# Varying a minibinder against a GntR-type helix-turn-helix protein

The target, an HTH gntR-type domain-containing protein from Micromonosporaceae: MYVRSNLRPMTNPLSAVPLYQQLADLLAGQIERGELRPGQLLPSELHLQQTYDVSRGTVRMAMRVLRERGLITTIQARGSFVAER

The starting binder, 77 residues long: PIPFDPEAFERFKERRRERKVRNAIQLLRQLAEALRSGASGERIAHILFNIIDQLDNILNPSPKQVLLAFLDEVRQQ

In silico complex, binder last:
Amino acid sequence: MYVRSNLRPMTNPLSAVPLYQQLADLLAGQIERGELRPGQLLPSELHLQQTYDVSRGTVRMAMRVLRERGLITTIQARGSFVAER
Amino acid sequence: PIPFDPEAFERFKERRRERKVRNAIQLLRQLAEALRSGASGERIAHILFNIIDQLDNILNPSPKQVLLAFLDEVRQQ
């Protein structure tokens, strides 16, 4: 039997929490749950904009939050990856 | 493959724009109340970031972002 998840991560622009923080928390949760593994390439900026229906600026700020938390590393010309230990 | 329906895409774009306008108006109401109630500068900045996100998505939408979102919605149907 194939198990299907109907849960979709959602952002709420009307929340007291800014969209960039909401996105950062969603991605941090994926990392914590092992859905994004150490060394794994994160979805592109465009993919994140499309999936969460947020602006490029919001994605960039969320990525900055994740980098400041040490959860991701950005490698020039390669992209952003889940941090190694 | 699902054939591309240009009229459905135009309706999707219009609905998306309308939703973002509604969100921006609601956020402006939150801003007015925050200012009236003397909310912190941090709270005011958070409201402004969300307003800017919604308006930027109306004025400067990435054509690829919007098309991919439409195709993803169709695929989920």

The site combines target loop residues (Pro13 to Pro18 and Asp53 to Ser55) with helical ones (Leu19, Tyr20, Leu46, Gln49, Gln50, Thr58 and Met61). Binder helix 1 meets target Pro13 and Leu14 and presents basic side chains to target Asp53. Helix 2 spans both loops, while helix 3 rests against target Leu46 and Gln50. Note that each chain has its own Asp53.

All structures and outcomes here are computed predictions, and experiments might show otherwise. Each trial makes one swap in the parent, meaning the best design so far, and is compared with it.

## Trial 1: Asp53 to Ser

The variant with binder Asp53 swapped to Ser shows greatly reduced predicted binding. In the parent, this helix 2 aspartate lies against target Leu19, Val54 and Ser55, and hydrogen-bonds to Thr58 and to both the backbone and side chain of Ser55. The variant cannot be placed reliably on the target. A short, neutral serine probably cannot sustain the carboxylate's network, and the parent keeps Asp.

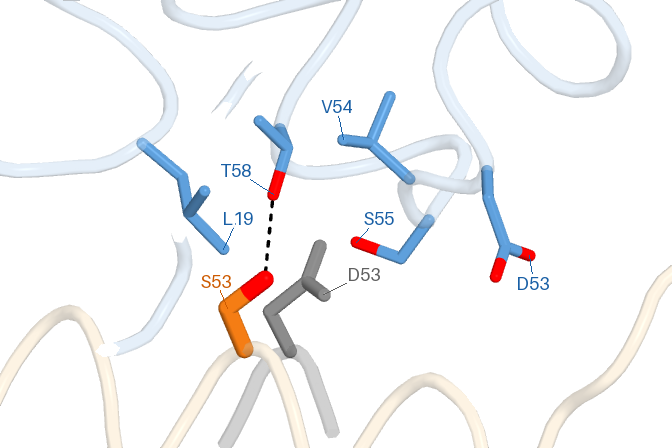
Binder Asp53 to Ser, with the old side chain in gray, the new one in orange, and target Leu19, Val54, Ser55 and Thr58 in blue. These views use one predicted model apiece and draw its polar contacts as dashes; the text goes by what most predictions agree on, which may be fewer bonds.

## Trial 2: Ala69 to Gln

With Ala69 to Gln in place, the binder is predicted to bind better. On helix 3, alanine only grazes target Gln50. Glutamine lies against that residue and hydrogen-bonds to its backbone and to target Asp53. The added polar reach seems to outweigh a lost contact between binder Asp53 and target Val54. This variant becomes the parent.

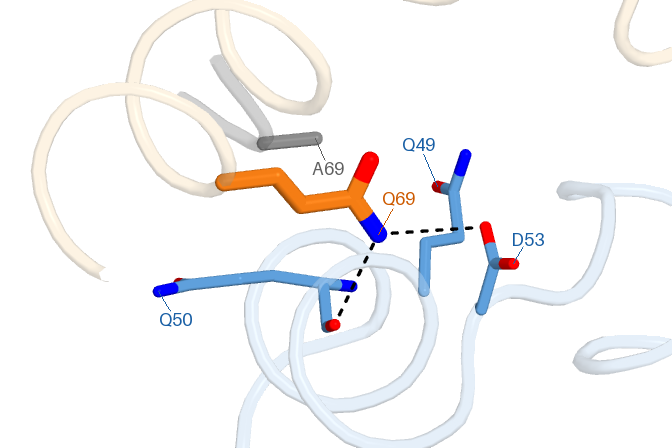
Ala69 to Gln, beside target Gln49, Gln50 and Asp53.

## Trial 3: Leu68 to Gly

The binder bearing Leu68 to Gly outperforms the parent in predicted binding. Leucine's side-chain contact with target Gln50 gives way to a hydrogen bond from the binder backbone, and binder Asp72, a turn along helix 3, also bonds to Gln50. Glycine usually costs helix stability, but here removing the side chain may give Gln50 access to polar partners. The swap is carried forward.

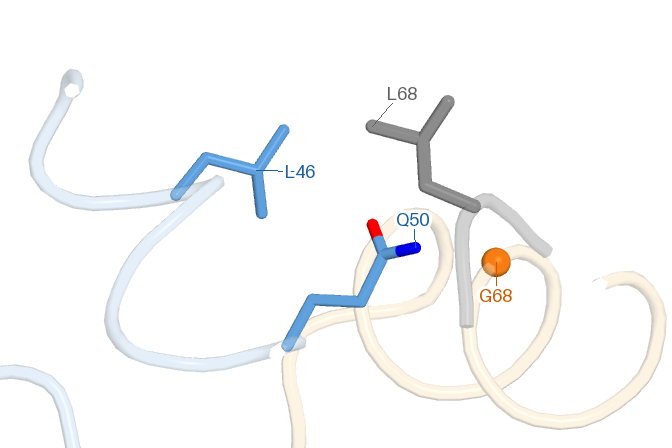
Leu68 to Gly, with target Leu46 and Gln50.

## Trial 4: Leu27 to Tyr

For Leu27 to Tyr, predicted affinity is sharply down. The helix 1 leucine nestles against target Leu14, whereas tyrosine contacts target Pro13 and hydrogen-bonds to its backbone. Meanwhile binder Asn23 loses Leu14, and binder Asn50 and Gln54 lose their hold on Pro13. The bulky ring appears to disturb the fit of this loop, at a cost its new bond cannot repay. Leucine stays.

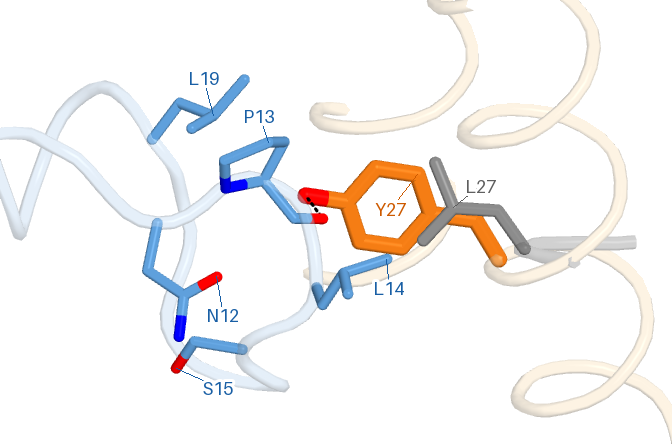
Leu27 to Tyr, near target Asn12, Pro13, Leu14 and Ser15.

## Trial 5: Asn50 to Ala

With Asn50 to Ala, the binder is expected to bind far less avidly. From helix 2, asparagine hydrogen-bonds to the target backbone at Pro13, Ser15 and Leu19 and sits against Pro18 and Leu19. Alanine merely brushes Pro13. Binder Phe49 also loses target Tyr20, and binder Gln65 loses a bond to target Gln49. The amide likely pins the loop as a methyl group cannot, and it is retained.

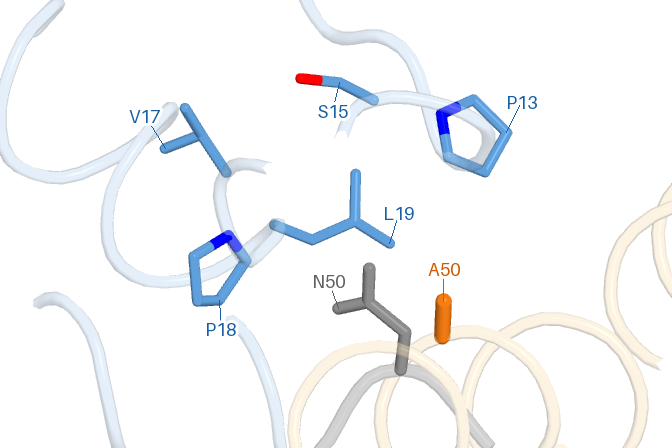
Asn50 to Ala, among target Pro13, Ser15, Pro18 and Leu19.

## Trial 6: Gly68 to Thr

With Gly68 to Thr installed, the design is modelled as an inferior binder. Threonine touches target Gln50 but lacks glycine's backbone hydrogen bond, and binder Gln69 no longer lies against Gln50. A contact gained between binder Asp56 and target Ser55 apparently does not compensate. A side chain here may obstruct Gln50, and the parent is unchanged.

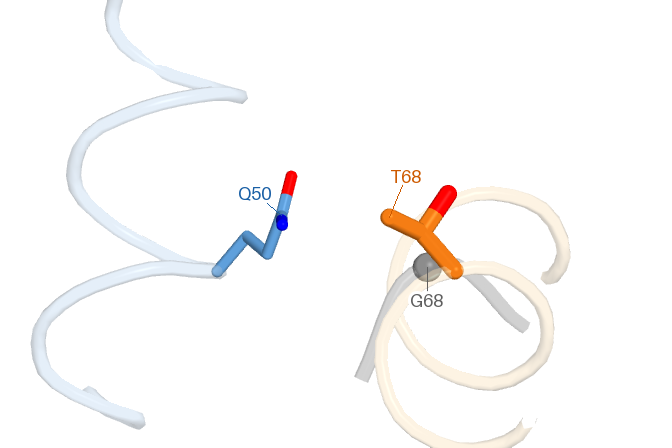
Gly68 to Thr, opposite target Gln50.

## Trial 7: Phe49 to Asn

The Phe49 to Asn variant shows reduced binding in the prediction. The helix 2 phenylalanine covers target Tyr20 and Met61, while asparagine reaches only Tyr20. Although binder Asp56 picks up target Ser55, a small polar amide seems a poor substitute for a ring on this aromatic and sulfur-containing patch. The swap is dropped.

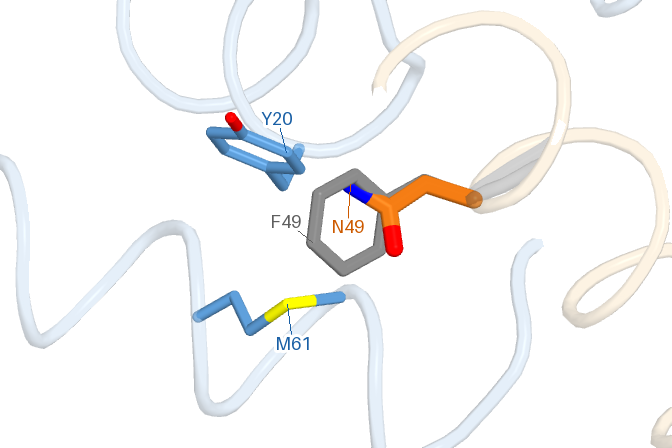
Phe49 to Asn, with target Tyr20 and Met61.

## Trial 8: Leu27 to Asn

With Leu27 to Asn in place, computed binding is far worse. The parent's leucine makes a nonpolar contact with target Leu14, but the variant yields no trustworthy arrangement from which to read contacts. Since both a larger aromatic residue and a small polar one fare badly, the position probably needs leucine's shape as well as its hydrophobicity. Leucine remains.

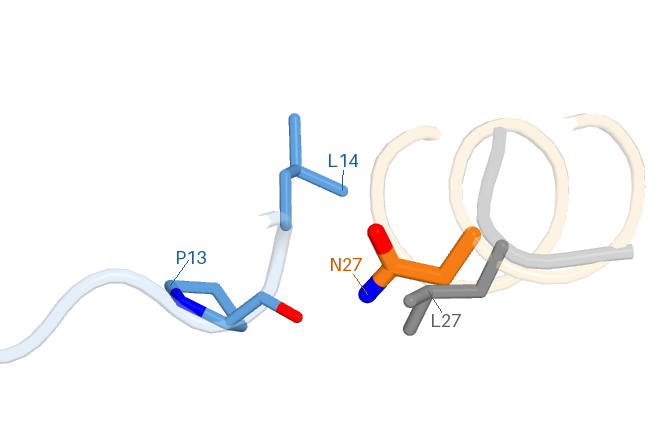
Leu27 to Asn, laid onto the parent's pose beside target Pro13 and Leu14.

## Trial 9: Gly68 to Ala

The binder bearing Gly68 to Ala is predicted to underperform the parent. Alanine contacts target Gln50 without the backbone hydrogen bond, and binder Gln65 loses a bond to target Gln49. Leucine, threonine and alanine all lack that backbone bond and all trail glycine, suggesting that even a methyl group is in the way. Glycine is kept.

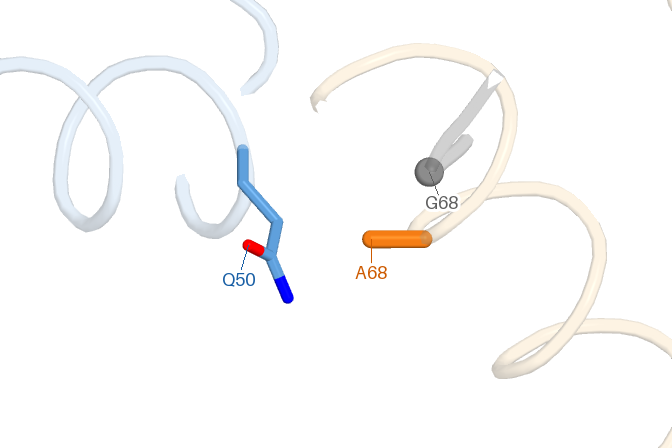
Gly68 to Ala, next to target Gln50.

## Trial 10: Asp53 to Trp

For binder Asp53 to Trp, modelled affinity falls steeply. Aspartate touches target Leu19 and bonds to Ser55 and Thr58, whereas the tryptophan variant has no dependable placement. With serine also faring so poorly, crowding alone is an unlikely explanation. Both swaps remove a compact carboxylate suited to the target's hydroxyl and backbone donors. Aspartate stays.

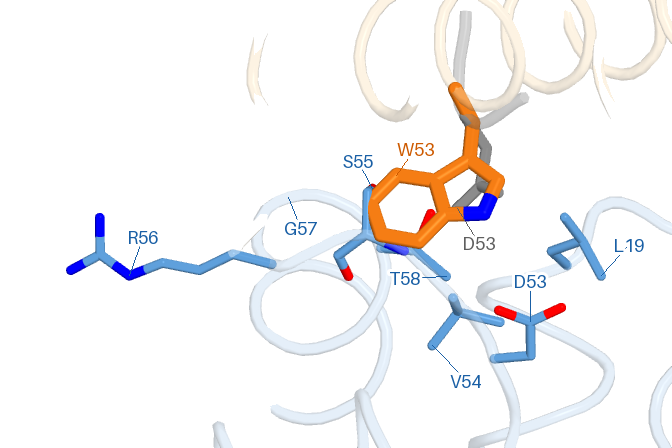
Binder Asp53 to Trp, laid onto the parent's pose near target Leu19 and the stretch from Asp53 through Thr58.

## Trial 11: Asn57 to Gln

With Asn57 to Gln, the binder is expected to bind more avidly. In the parent, this helix 2 asparagine touches only target Ser55. Glutamine keeps that contact, adds Val54 and hydrogen-bonds to the backbone of target Asp53. Binder Gln65 also gains a bond to the backbone of target Val54. The extra methylene plausibly brings the amide within reach of the loop's main chain. This is the new parent.

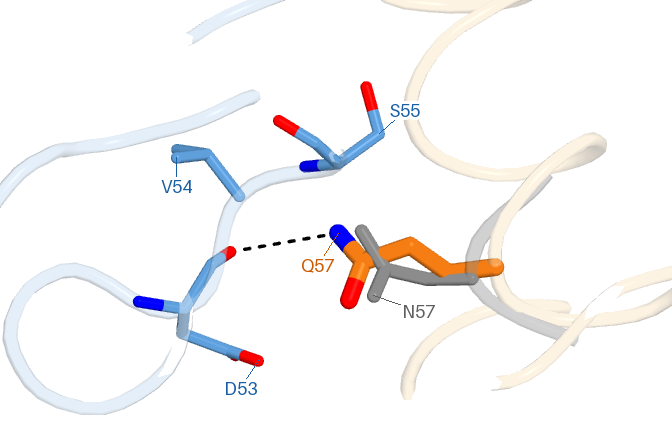
Asn57 to Gln, alongside target Asp53, Val54 and Ser55.

## Trial 12: Asp72 to Thr

With Asp72 to Thr installed, the design is predicted to be a roughly equivalent binder. The helix 3 aspartate hydrogen-bonds to target Gln50, while threonine makes no lasting contact with the target. That bond therefore looks dispensable, which suggests it is not the main benefit of Gly68. The swap is not adopted.

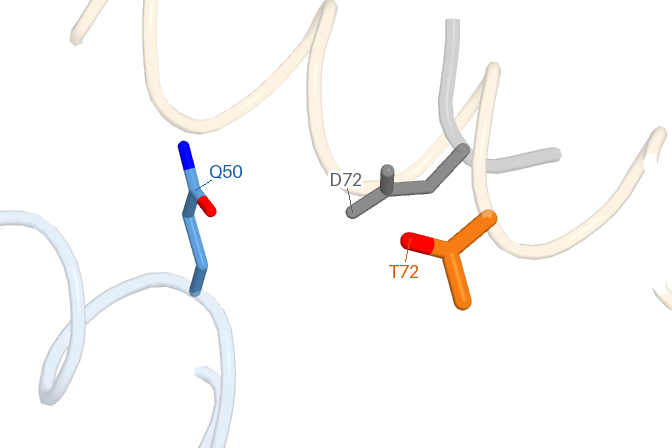
Asp72 to Thr, with target Gln50.

## Trial 13: Asn23 to His

The Asn23 to His variant shows essentially unchanged predicted binding. On helix 1, asparagine rests against target Leu14, and histidine touches Pro13 as well. The loop seems to accommodate the ring, but the broader contact brings no clear advantage. The parent keeps asparagine.

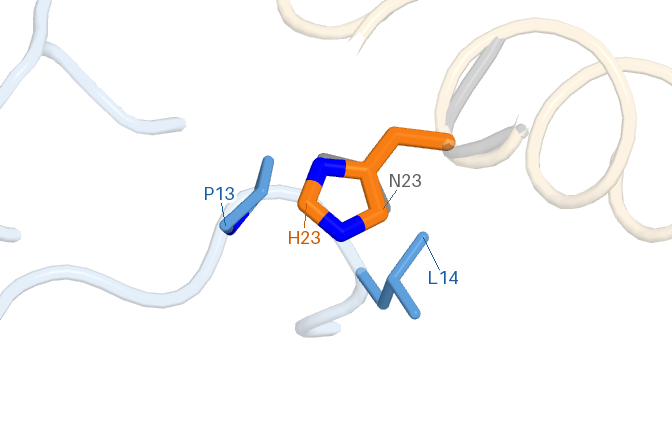
Asn23 to His, beside target Pro13 and Leu14.

## Trial 14: Gln65 to Ser

With Gln65 to Ser in place, modelled binding is about the same. The helix 3 glutamine hydrogen-bonds to the side chain of target Gln49 and the backbones of Gln49 and Val54. Serine gives these up but still touches Gln49 and Gln50. New bonds from binder Ser62 to target Gln49, and from binder Gln69 to its backbone, may make up the difference. Gln65 is retained.

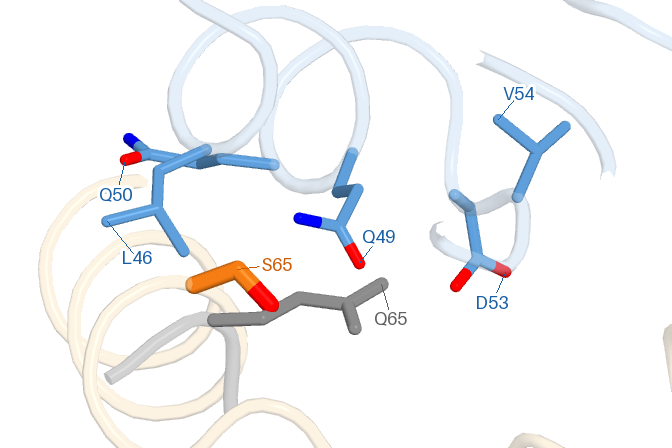
Gln65 to Ser, among target Leu46, Gln49, Gln50 and Val54.

## Trial 15: Arg19 to Val

The binder bearing Arg19 to Val performs much like the parent in the prediction. Arginine forms a salt bridge with target Asp53, whereas valine has no consistent partner on the target. Binder Arg16 and Lys20, also on helix 1, pair with the same aspartate and may make this charge redundant. The parent stands.

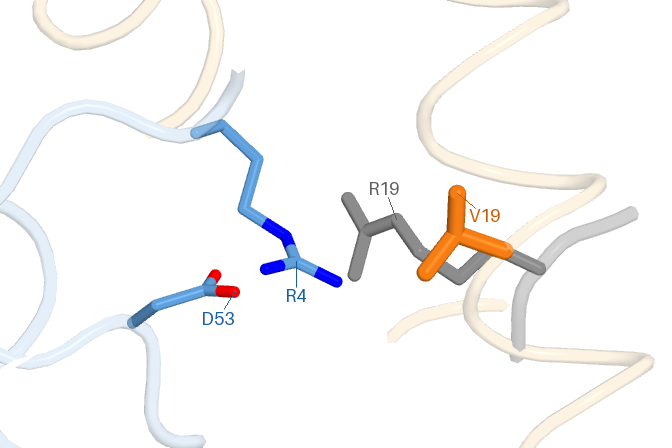
Arg19 to Val, with target Arg4 and Asp53.

## Trial 16: Gln57 to Val

For Gln57 to Val, computed affinity is down. Valine still touches target Ser55 but loses Val54 and the bond to the backbone of target Asp53. Binder Lys20 gains a bond to that backbone, seemingly without making good the loss. As valine and asparagine both trail glutamine, the position likely rewards a polar tip with sufficient reach. Glutamine stays.

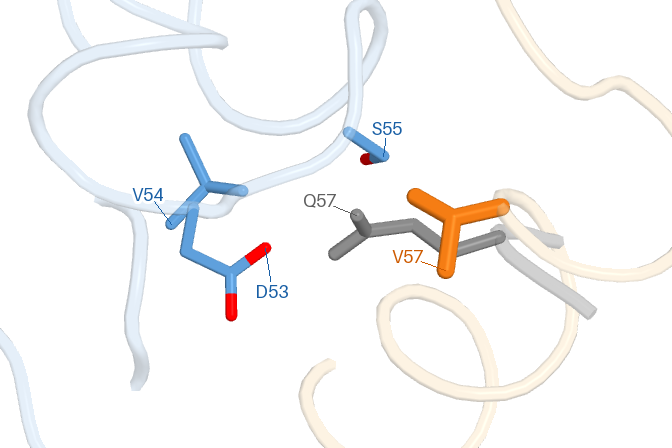
Gln57 to Val, near target Asp53, Val54 and Ser55.

## Trial 17: His46 to Met

With His46 to Met, the binder is expected to bind about as before. Either side chain extends from helix 2 to lie against target Pro18. This contact seems to depend on covering the proline ring more than on any chemistry specific to histidine. The swap is not carried forward.

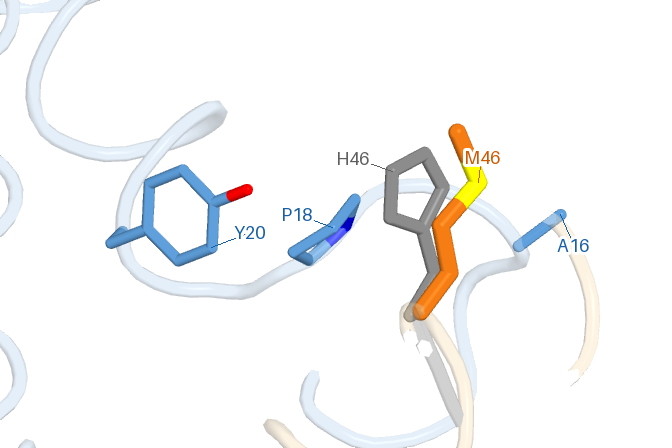
His46 to Met, with target Ala16, Pro18 and Tyr20.

## The best design

The highest-ranked sequence: PIPFDPEAFERFKERRRERKVRNAIQLLRQLAEALRSGASGERIAHILFNIIDQLDQILNPSPKQVLGQFLDEVRQQ

This is the variant from trial 11, combining Asn57 to Gln, Leu68 to Gly and Ala69 to Gln. It is predicted to bind far better than the starting design, and its interface is modelled with confidence.

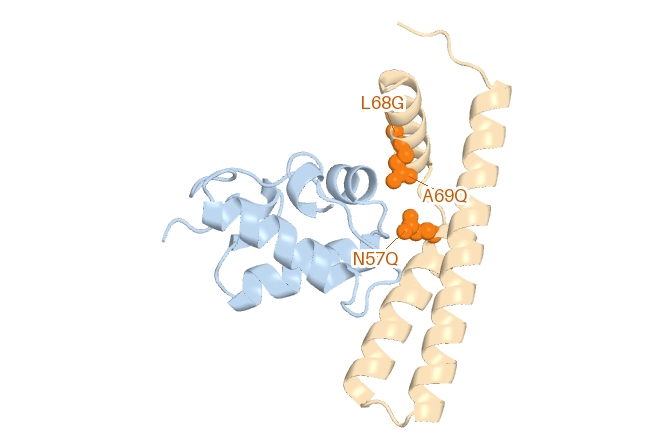
The final complex, with the target in pale blue, the binder in pale orange, and side chains that differ from the start as orange spheres.

## What this target wants from a binder

The predictions favor compact polar anchors on binder helix 2: Asn50 for the target backbone at Pro13 and Leu19, and Asp53 for target Ser55 and Thr58. Around them, they favor well-fitted hydrophobic groups, with binder Leu27 against target Leu14 and binder Phe49 across target Tyr20 and Met61.

Predicted gains come from hydrogen bonds involving the main chain of either partner. Glutamines at binder positions 57 and 69 are long enough to reach the backbones of target Asp53 and Gln50, respectively, while Gly68 offers the binder's own backbone to target Gln50. Binder positions 19, 23, 46, 65 and 72 each tolerate the one swap tried, though these are not tested in combination.

On the binder, the predictions argue against replacing Asn50 or Asp53, putting a bulky aromatic or polar residue at 27, trading the ring at 49 for a small amide, shortening Gln57, or adding a side chain at 68.